# Mutations in a minibinder against an Austropuccinia psidii retropepsin domain

The target was a retropepsin domain-containing protein from the rust fungus Austropuccinia psidii MF-1, possibly represented here by a single domain.

Target sequence: MTVCIDNSQHPLIIDSGAHCSIVARNYLENHFSNWEKQLLPAKAKNFKSASGKMTSIGTIIKEIIIPHRKGNIRLNPEFVVLDDAHIQGFLLGTDYQRMYGIGIYNGKNRNITIGTNNENKFSLDI

Starting minibinder, 90 residues: VPPFPPPFRFFLSSDSKDDDSGLPEAFNRLFDRVRDKIIELLHKHRKDPKKRRKYLKIWRRLNRLFYRGGFEESLAAKLAALAAIEALLQ

Modelled complex:
Amino acid sequence: MTVCIDNSQHPLIIDSGAHCSIVARNYLENHFSNWEKQLLPAKAKNFKSASGKMTSIGTIIKEIIIPHRKGNIRLNPEFVVLDDAHIQGFLLGTDYQRMYGIGIYNGKNRNITIGTNNENKFSLDI
Amino acid sequence: VPPFPPPFRFFLSSDSKDDDSGLPEAFNRLFDRVRDKIIELLHKHRKDPKKRRKYLKIWRRLNRLFYRGGFEESLAAKLAALAAIEALLQ
């Protein structure tokens, strides 16, 4: 899905198979200025994927704006910055999916819900 | 890109009748001030593991209170909760 971050559009990948929310260092270098000054120390340094070992260089907090017909949804996830990743965009793992109450629906169209209360859910086609 | 409408962090449609036109904007300003202060403190104390852990806990509390459980409370209660979080940053 496409979201707004720092006044620009970026892909957001919602992945139920990922435990951590991540962004590639190369993606930050190519699309963001001064991202290094926003880097926070990460607890975990090493990550594994099917393609091999990946190294965390820190974390970055980014405000994500999701357009909705009822207004903008503003989220503030912490993304692990991975040195060796090749992901184009931001990946939202189960850590922040659980925090924001994100449900994934694979119906006629892929749909997500945001929020844990039935009266407070946002529904979005992706 | 045109300006976005005021952020809709929570389901305020049922609460909009109780809100003045300026109160959702005041809530967003306070939220942004608290968030920015937490981020500032995280950077200021990034070499201090105890303080970094403290401010990350407060930051996660901010996210959980205002995104996960929904706000069934009045806007005044939401502002009071934000003020309580801000006091932890003193």
């Amino acid at each position: 899905m496409t979201v707004c971050i720092d006044n620009s559009q970026h892909p957001l990948i919602i992945d139920s198979g990922a435990h951590c929310s991540i962004v590639a260092r190369n993606y930050l270098e190519n699309h963001f200025s001064n991202w290094e000054k926003q880097l926070l120390p990460a607890k975990a340094k090493n990550f594994k994927s099917a393609s091999g070992k990946m190294t965390s260089i820190g974390t970055i907090i980014k405000e994500i704006i999701i357009p909705h017909r009822k207004g903008n949804i503003r989220l503030n996830p912490e993304f692990v910055v991975l040195d060796d990743a090749h992901i184009q965009g931001f990946l939202l793992g189960t850590d922040y999916q659980r925090m924001y109450g994100i449900g994934i629906y694979n119906g006629k169209n892929r749909n997500i819900t945001i929020g844990t209360n039935n009266e407070n859910k946002f529904s979005l086609d992706i | 890109v045109p300006p976005f409408p005021p952020p809709f962090r929570f389901f305020l449609s049922s609460d909009s009748k109780d809100d003045d036109s300026g109160l959702p904007e005041a809530f967003n300003r306070l939220f942004d001030r608290v968030r920015d202060k937490i981020i500032e403190l995280l950077h200021k104390h990034r070499k201090d593991p105890k303080k970094r852990r403290k401010y990350l806990k407060i930051w996660r509390r901010l996210n959980r209170l205002f995104y996960r459980g929904g706000f069934e409370e009045s806007l005044a209660a939401k502002l009071a909760a934000l003020a309580a979080i801000e006091a932890l940053l003193q």

The site spanned target strands, loops and short helices. Binder helix 1 lay against the target's Leu40, Ile61, Glu63 and Arg74, helix 2 reached its Tyr96, Met99 and Tyr100, and the N-terminal loop extended to its Cys4. All structures and effects on binding came from computational prediction, and none was measured. Each design was built on and compared with the best so far, the current lead.

## The N-terminal loop and helix 2

With Phe8→Tyr in the binder's N-terminal loop, the design ranked about the same and was not kept. Either ring only grazed target Asn72, so the added hydroxyl apparently found little to do.

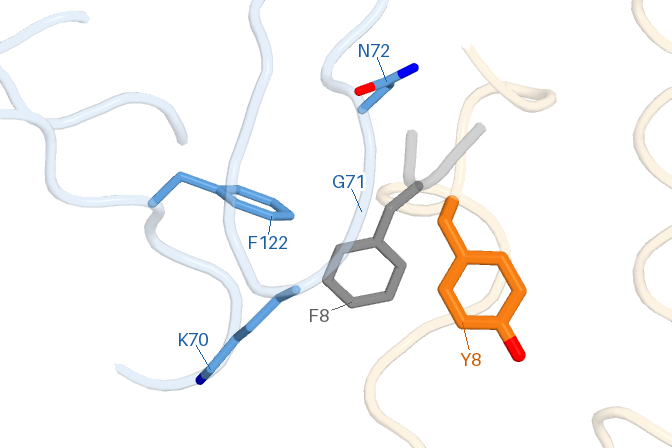
Phe8→Tyr with target Lys70, Asn72 and Phe122, showing the old side chain in gray, the new one in orange and the target in blue. Each close-up shows one of several predicted models, with close polar atoms joined by dashes; the discussion ignores those that don't recur across predictions.

Asp15→Pro in the loop and Leu56→Arg in helix 2 raised predicted affinity, and this design became the current lead. Position 15 had no stable contact in either form. Leu56 had only brushed target Glu78, whereas arginine formed a salt bridge with it and hydrogen-bonded to target Thr59 and the Pro41 backbone. The long, charged side chain probably supplied the gain, although it was not tested alone.

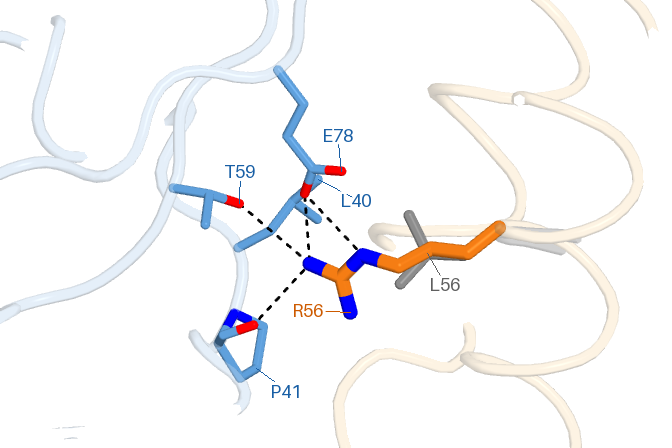
Leu56→Arg with target Pro41, Thr59 and Glu78.

Phe4→Gln in the loop and Arg60→Ile in helix 2 left the ranking essentially unchanged and were dropped. Glutamine gave up the ring's packing on target Cys4 and Asn7, while isoleucine rested on target Met99 as arginine had. Neither the ring nor the charge appeared essential.

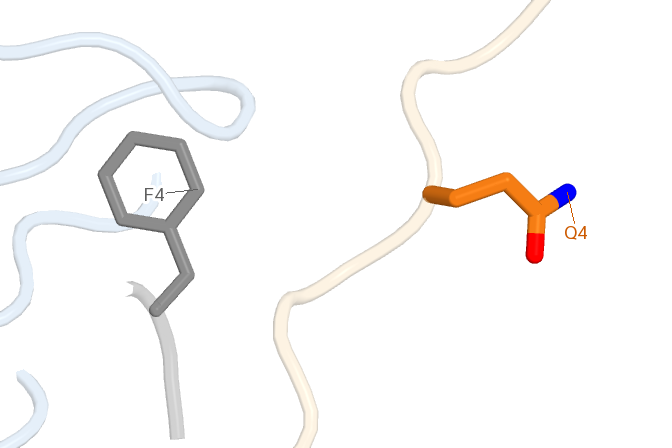
Phe4→Gln, with the old binder laid onto the new pose and no target residue close enough to draw.

## Contacts around target Leu40 and Tyr100

The design combining Leu42→Trp in helix 1 with Asn63→Leu in helix 2 ranked far lower. In the current lead, Leu42 packed against target Leu40, and Asn63 lay against target Met99 and Tyr100, hydrogen-bonding to the latter. The variant could not be placed reliably on the target, leaving added bulk and a lost hydrogen bond as possible causes.

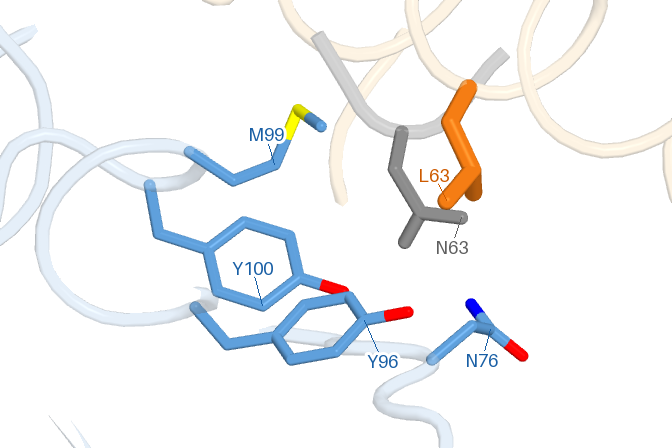
Asn63→Leu with target Tyr96, Met99 and Tyr100.

Predicted affinity fell sharply with Phe11→Pro in the loop and Leu42→Val. Phe11 had no stable contact in the current lead, and the variant's binding mode was uncertain. Proline may have distorted the loop, or valine may have fitted target Leu40 poorly.

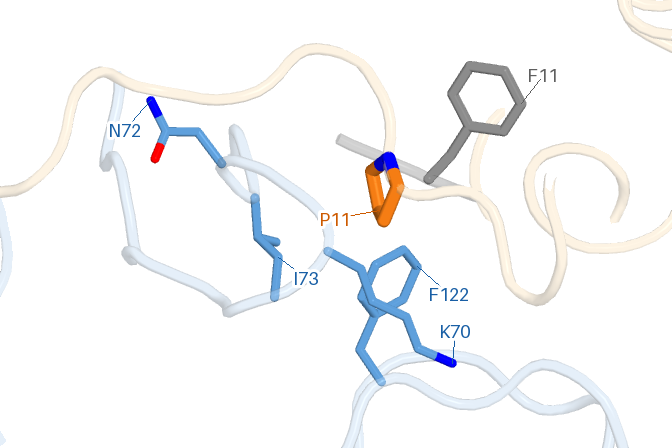
Phe11→Pro, laid onto the earlier design's pose, with target Lys70, Asn72, Ile73 and Phe122.

Asn63→Val alone made the modelled interface deteriorate severely. No dependable arrangement emerged, but the single mutation showed that this binder position was sensitive. Valine branches close to the backbone and cannot reproduce asparagine's hydrogen bond to target Tyr100, and either feature could have contributed.

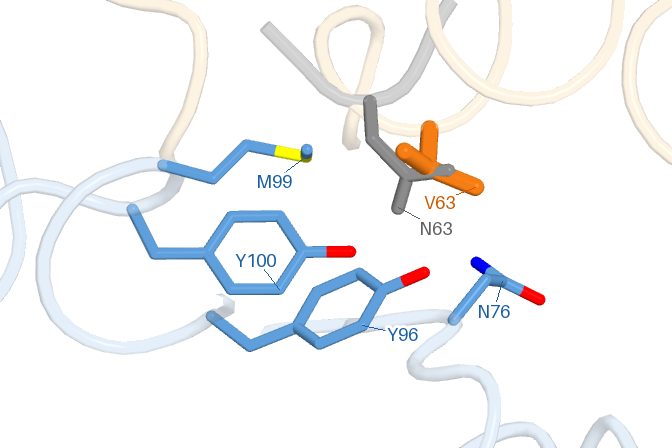
Asn63→Val with target Asn76, Tyr96, Met99 and Tyr100.

## The N-terminal loop and helix 1

Phe4→Met had no appreciable effect on predicted affinity and was not retained. Like glutamine, methionine lost the packing on target Cys4 and Asn7, again suggesting that this end of the binder contributed little.

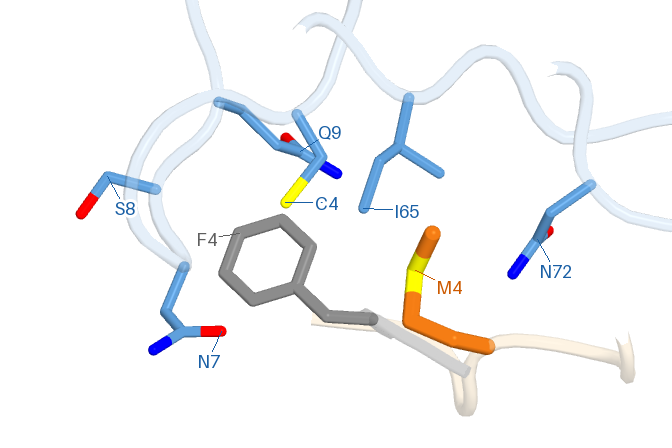
Phe4→Met with target Cys4, Asn7, Ile65 and Asn72.

Phe31→Leu and Asp32→Asn, both in helix 1, gave a lower-ranking design. Position 31 touched the target only lightly with either residue. Asp32 had formed a salt bridge with target Arg74, which neutral asparagine reduced to a hydrogen bond, and the binder shifted. The charge pair was probably worth more than relief from the like charge of target Glu63.

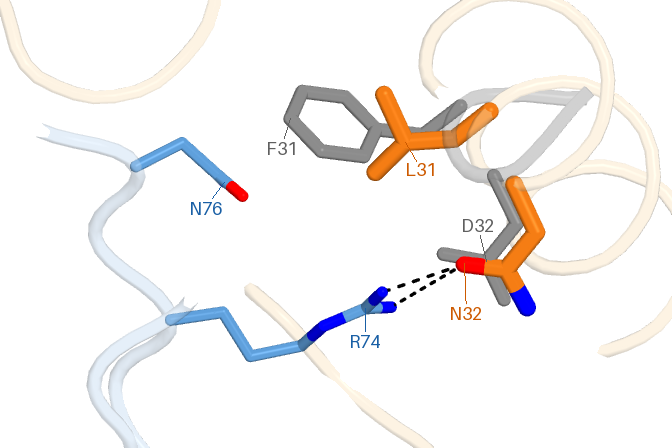
Asp32→Asn and Phe31→Leu with target Arg74 and Asn76.

## Helix 2 and the following loop

The modelled interface improved with Arg52→Val in helix 2, which was carried forward. Arginine had packed on target Pro41 and valine scarcely reached it, so direct contact did not explain the gain. Elsewhere, binder Arg56 settled against target Lys43, and binder Trp59 gained a hydrogen bond to target Tyr96. Removing a positive charge one helical turn from Arg56 may have helped that residue fit.

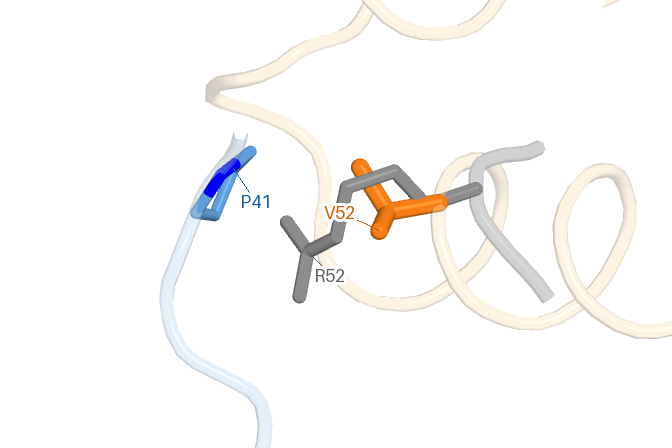
Arg52→Val with target Pro41.

With Asn63→Ile and Arg68→Leu, the latter in the loop after helix 2, predicted affinity fell. Isoleucine still packed on target Met99 and Tyr100 but lacked the hydrogen bond to Tyr100. Leu68 exchanged a hydrogen bond to the target's Arg98 backbone for packing on Met99. Nonpolar contact seemed a poor substitute at one or both positions.

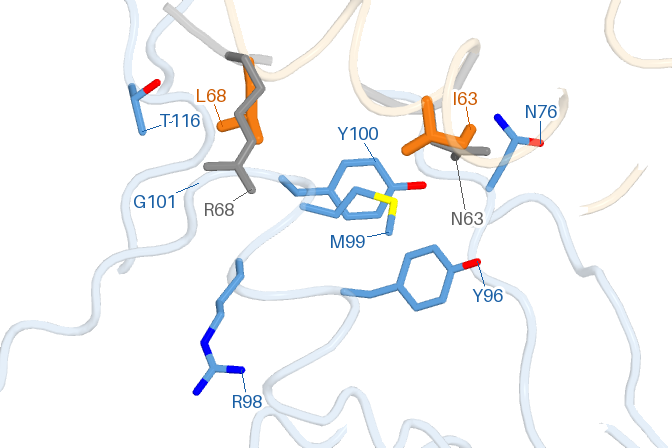
Asn63→Ile and Arg68→Leu with target Arg98, Met99, Tyr100 and Thr116.

## Helix 1 and the flanking loops

The design carrying Phe10→Leu in the N-terminal loop and Leu42→Ile ranked lower. Position 10 lost its faint contacts with target Asn72 and Arg74, while Ile42 packed on target Pro41 as well as Leu40. These changes offered no clear explanation, and Leu42 had again been replaced only alongside another residue.

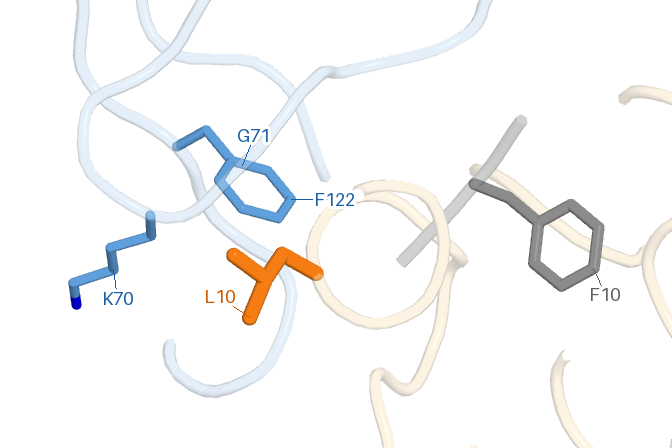
Phe10→Leu, with the old binder laid onto the new pose, and target Lys70, Gly71 and Phe122.

Phe8→Ala together with Arg35→Trp in helix 1 caused a large fall in predicted affinity. Position 8 remained marginal. Arg35 had formed a salt bridge with target Glu63 and a hydrogen bond to target Asn76, whereas tryptophan merely packed on target Ile61 and Asn76. Leaving Glu63 without its positive partner was the likelier cause.

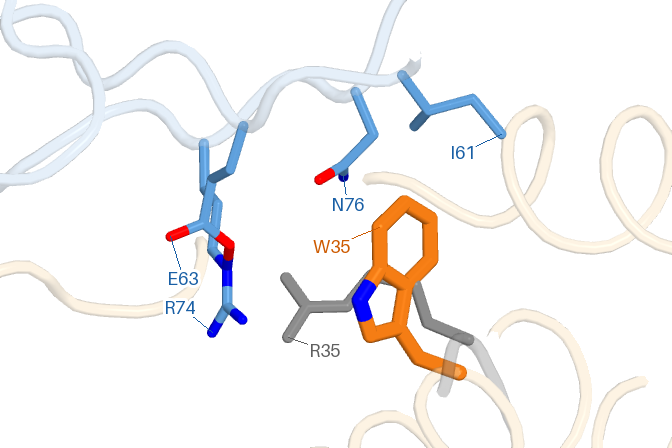
Arg35→Trp with target Ile61, Glu63, Arg74 and Asn76.

The ranking held steady with Arg9→Gly in the loop and Val52→Leu, so the current lead stood. Glycine removed most of the packing on target Arg74 but also a nearby like charge, effects that may have cancelled. Leucine restored packing on target Pro41 without evident benefit.

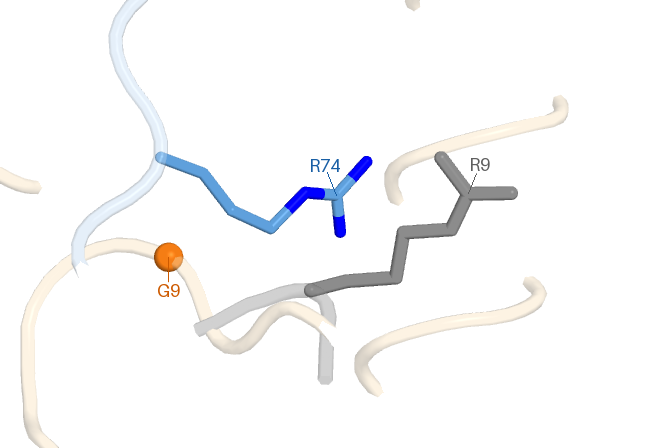
Arg9→Gly, with the old binder laid onto the new pose, and target Arg74.

With Arg9→Lys and Arg46→Tyr, the latter in the loop between helices 1 and 2, the modelled interface deteriorated. Lysine lost contact with target Arg74, while tyrosine added target Leu40 to the existing packing on Pro41. Because glycine had been tolerated at position 9, the tyrosine may have been responsible, but the contacts did not show why.

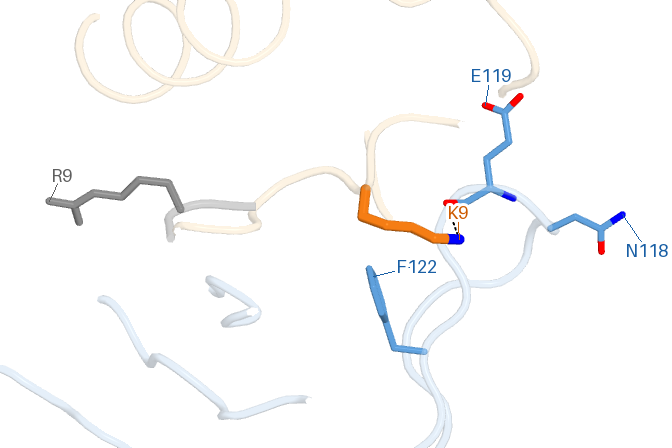
Arg9→Lys, with the old binder laid onto the new pose, and target Asn118, Glu119 and Phe122.

Combining Arg35→Gln with Glu72→Lys, in the loop after helix 2, produced a far lower ranking. Binder position 72 lost only a glancing contact with target Asn117. Glutamine preserved the hydrogen bond to target Asn76 but not the salt bridge with Glu63. As with tryptophan, this pointed to a need for positive charge at position 35, though neither mutation was isolated.

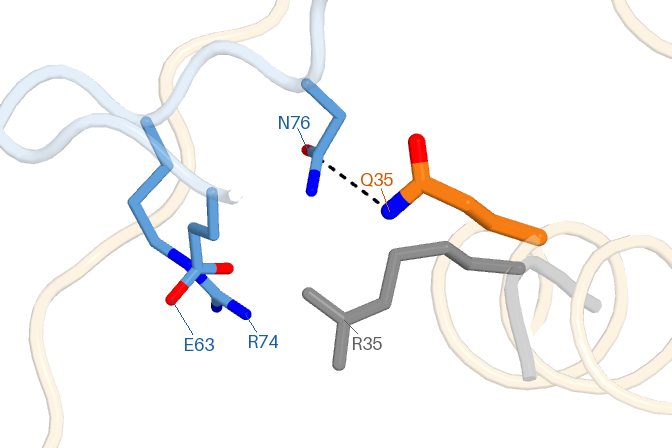
Arg35→Gln with target Glu63, Arg74 and Asn76.

## Helix 2 around target Tyr100 and Ile114

Predicted affinity rose with Phe11→Ser in the loop and Tyr67→Trp in helix 2, and both entered the current lead. Tyr67 had packed on target Leu75, Tyr100 and Ile114 and hydrogen-bonded to the Arg74 backbone. Tryptophan lost that bond but kept the packing and extended it to target Ile73, Gly115 and Phe122. Serine gave up Phe11's own contact with Phe122. The larger ring plausibly filled this hydrophobic pocket better, although the two effects were not separated.

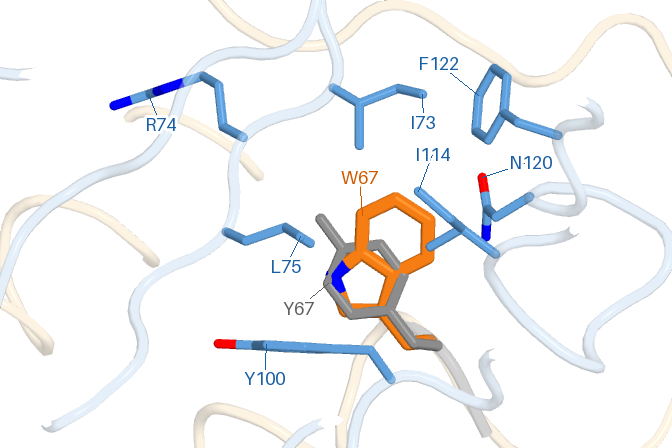
Tyr67→Trp with target Ile73, Leu75, Tyr100, Ile114 and Phe122.

Arg53→Glu and Asn63→Gln, both in helix 2, made the modelled interface deteriorate markedly. Position 53 had no stable contact before or after. Glutamine kept the hydrogen bond to target Tyr100 and added one to the target's Asn76 backbone, but no longer packed on Tyr96, and binder Trp59 lost its hydrogen bond to that residue. The longer amide may have disturbed a close fit, though the charge reversal could also have contributed.

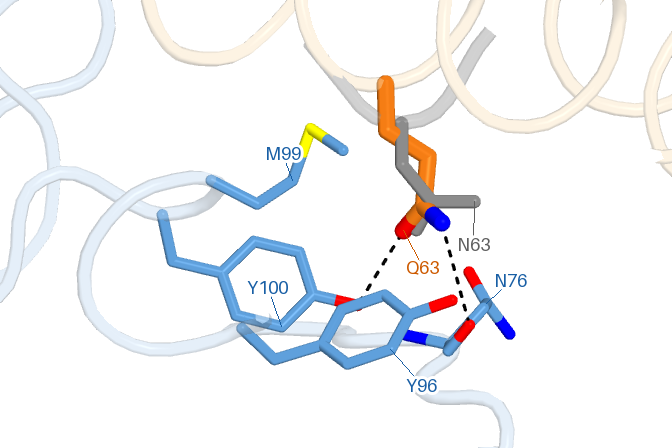
Asn63→Gln with target Asn76, Tyr96, Met99 and Tyr100.

## The resulting interface

The best design carried Phe11→Ser, Asp15→Pro, Arg52→Val, Leu56→Arg and Tyr67→Trp. It ranked far higher than the start, and its interface was predicted with confidence.

Final sequence: VPPFPPPFRFSLSSPSKDDDSGLPEAFNRLFDRVRDKIIELLHKHRKDPKKVRKYRKIWRRLNRLFWRGGFEESLAAKLAALAAIEALLQ

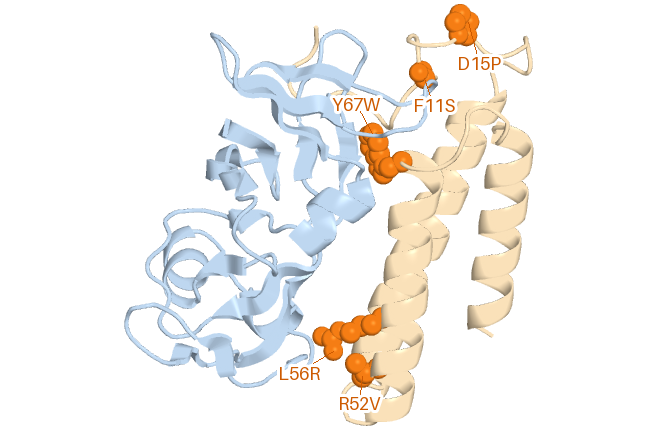
The final complex, with the target in pale blue, the binder in pale orange and the side chains that differ from the start as orange spheres.

The predictions favored a large aromatic residue at binder position 67, in the pocket lined by target Ile73, Leu75, Tyr100, Ile114 and Phe122, and a short polar asparagine at 63 against target Tyr100. They also favored complementary charges, with binder Arg35 facing Glu63, Asp32 facing Arg74 and Arg56 facing Glu78. An uncharged valine or leucine suited position 52. Binder Trp59 and Ile39 covered target Ile61 but were never varied, and positions 4, 8 and 60 tolerated the substitutions tried apart from Phe8→Ala, which accompanied the loss of Arg35.

The predictions argued against neutralizing binder Arg35 or Asp32, making Asn63 hydrophobic or longer, and replacing Leu42 or Arg68, although only Asn63→Val among these was tested alone. Added packing did not compensate in designs that lost a salt bridge to target Glu63 or Arg74, or the hydrogen bond to target Tyr100.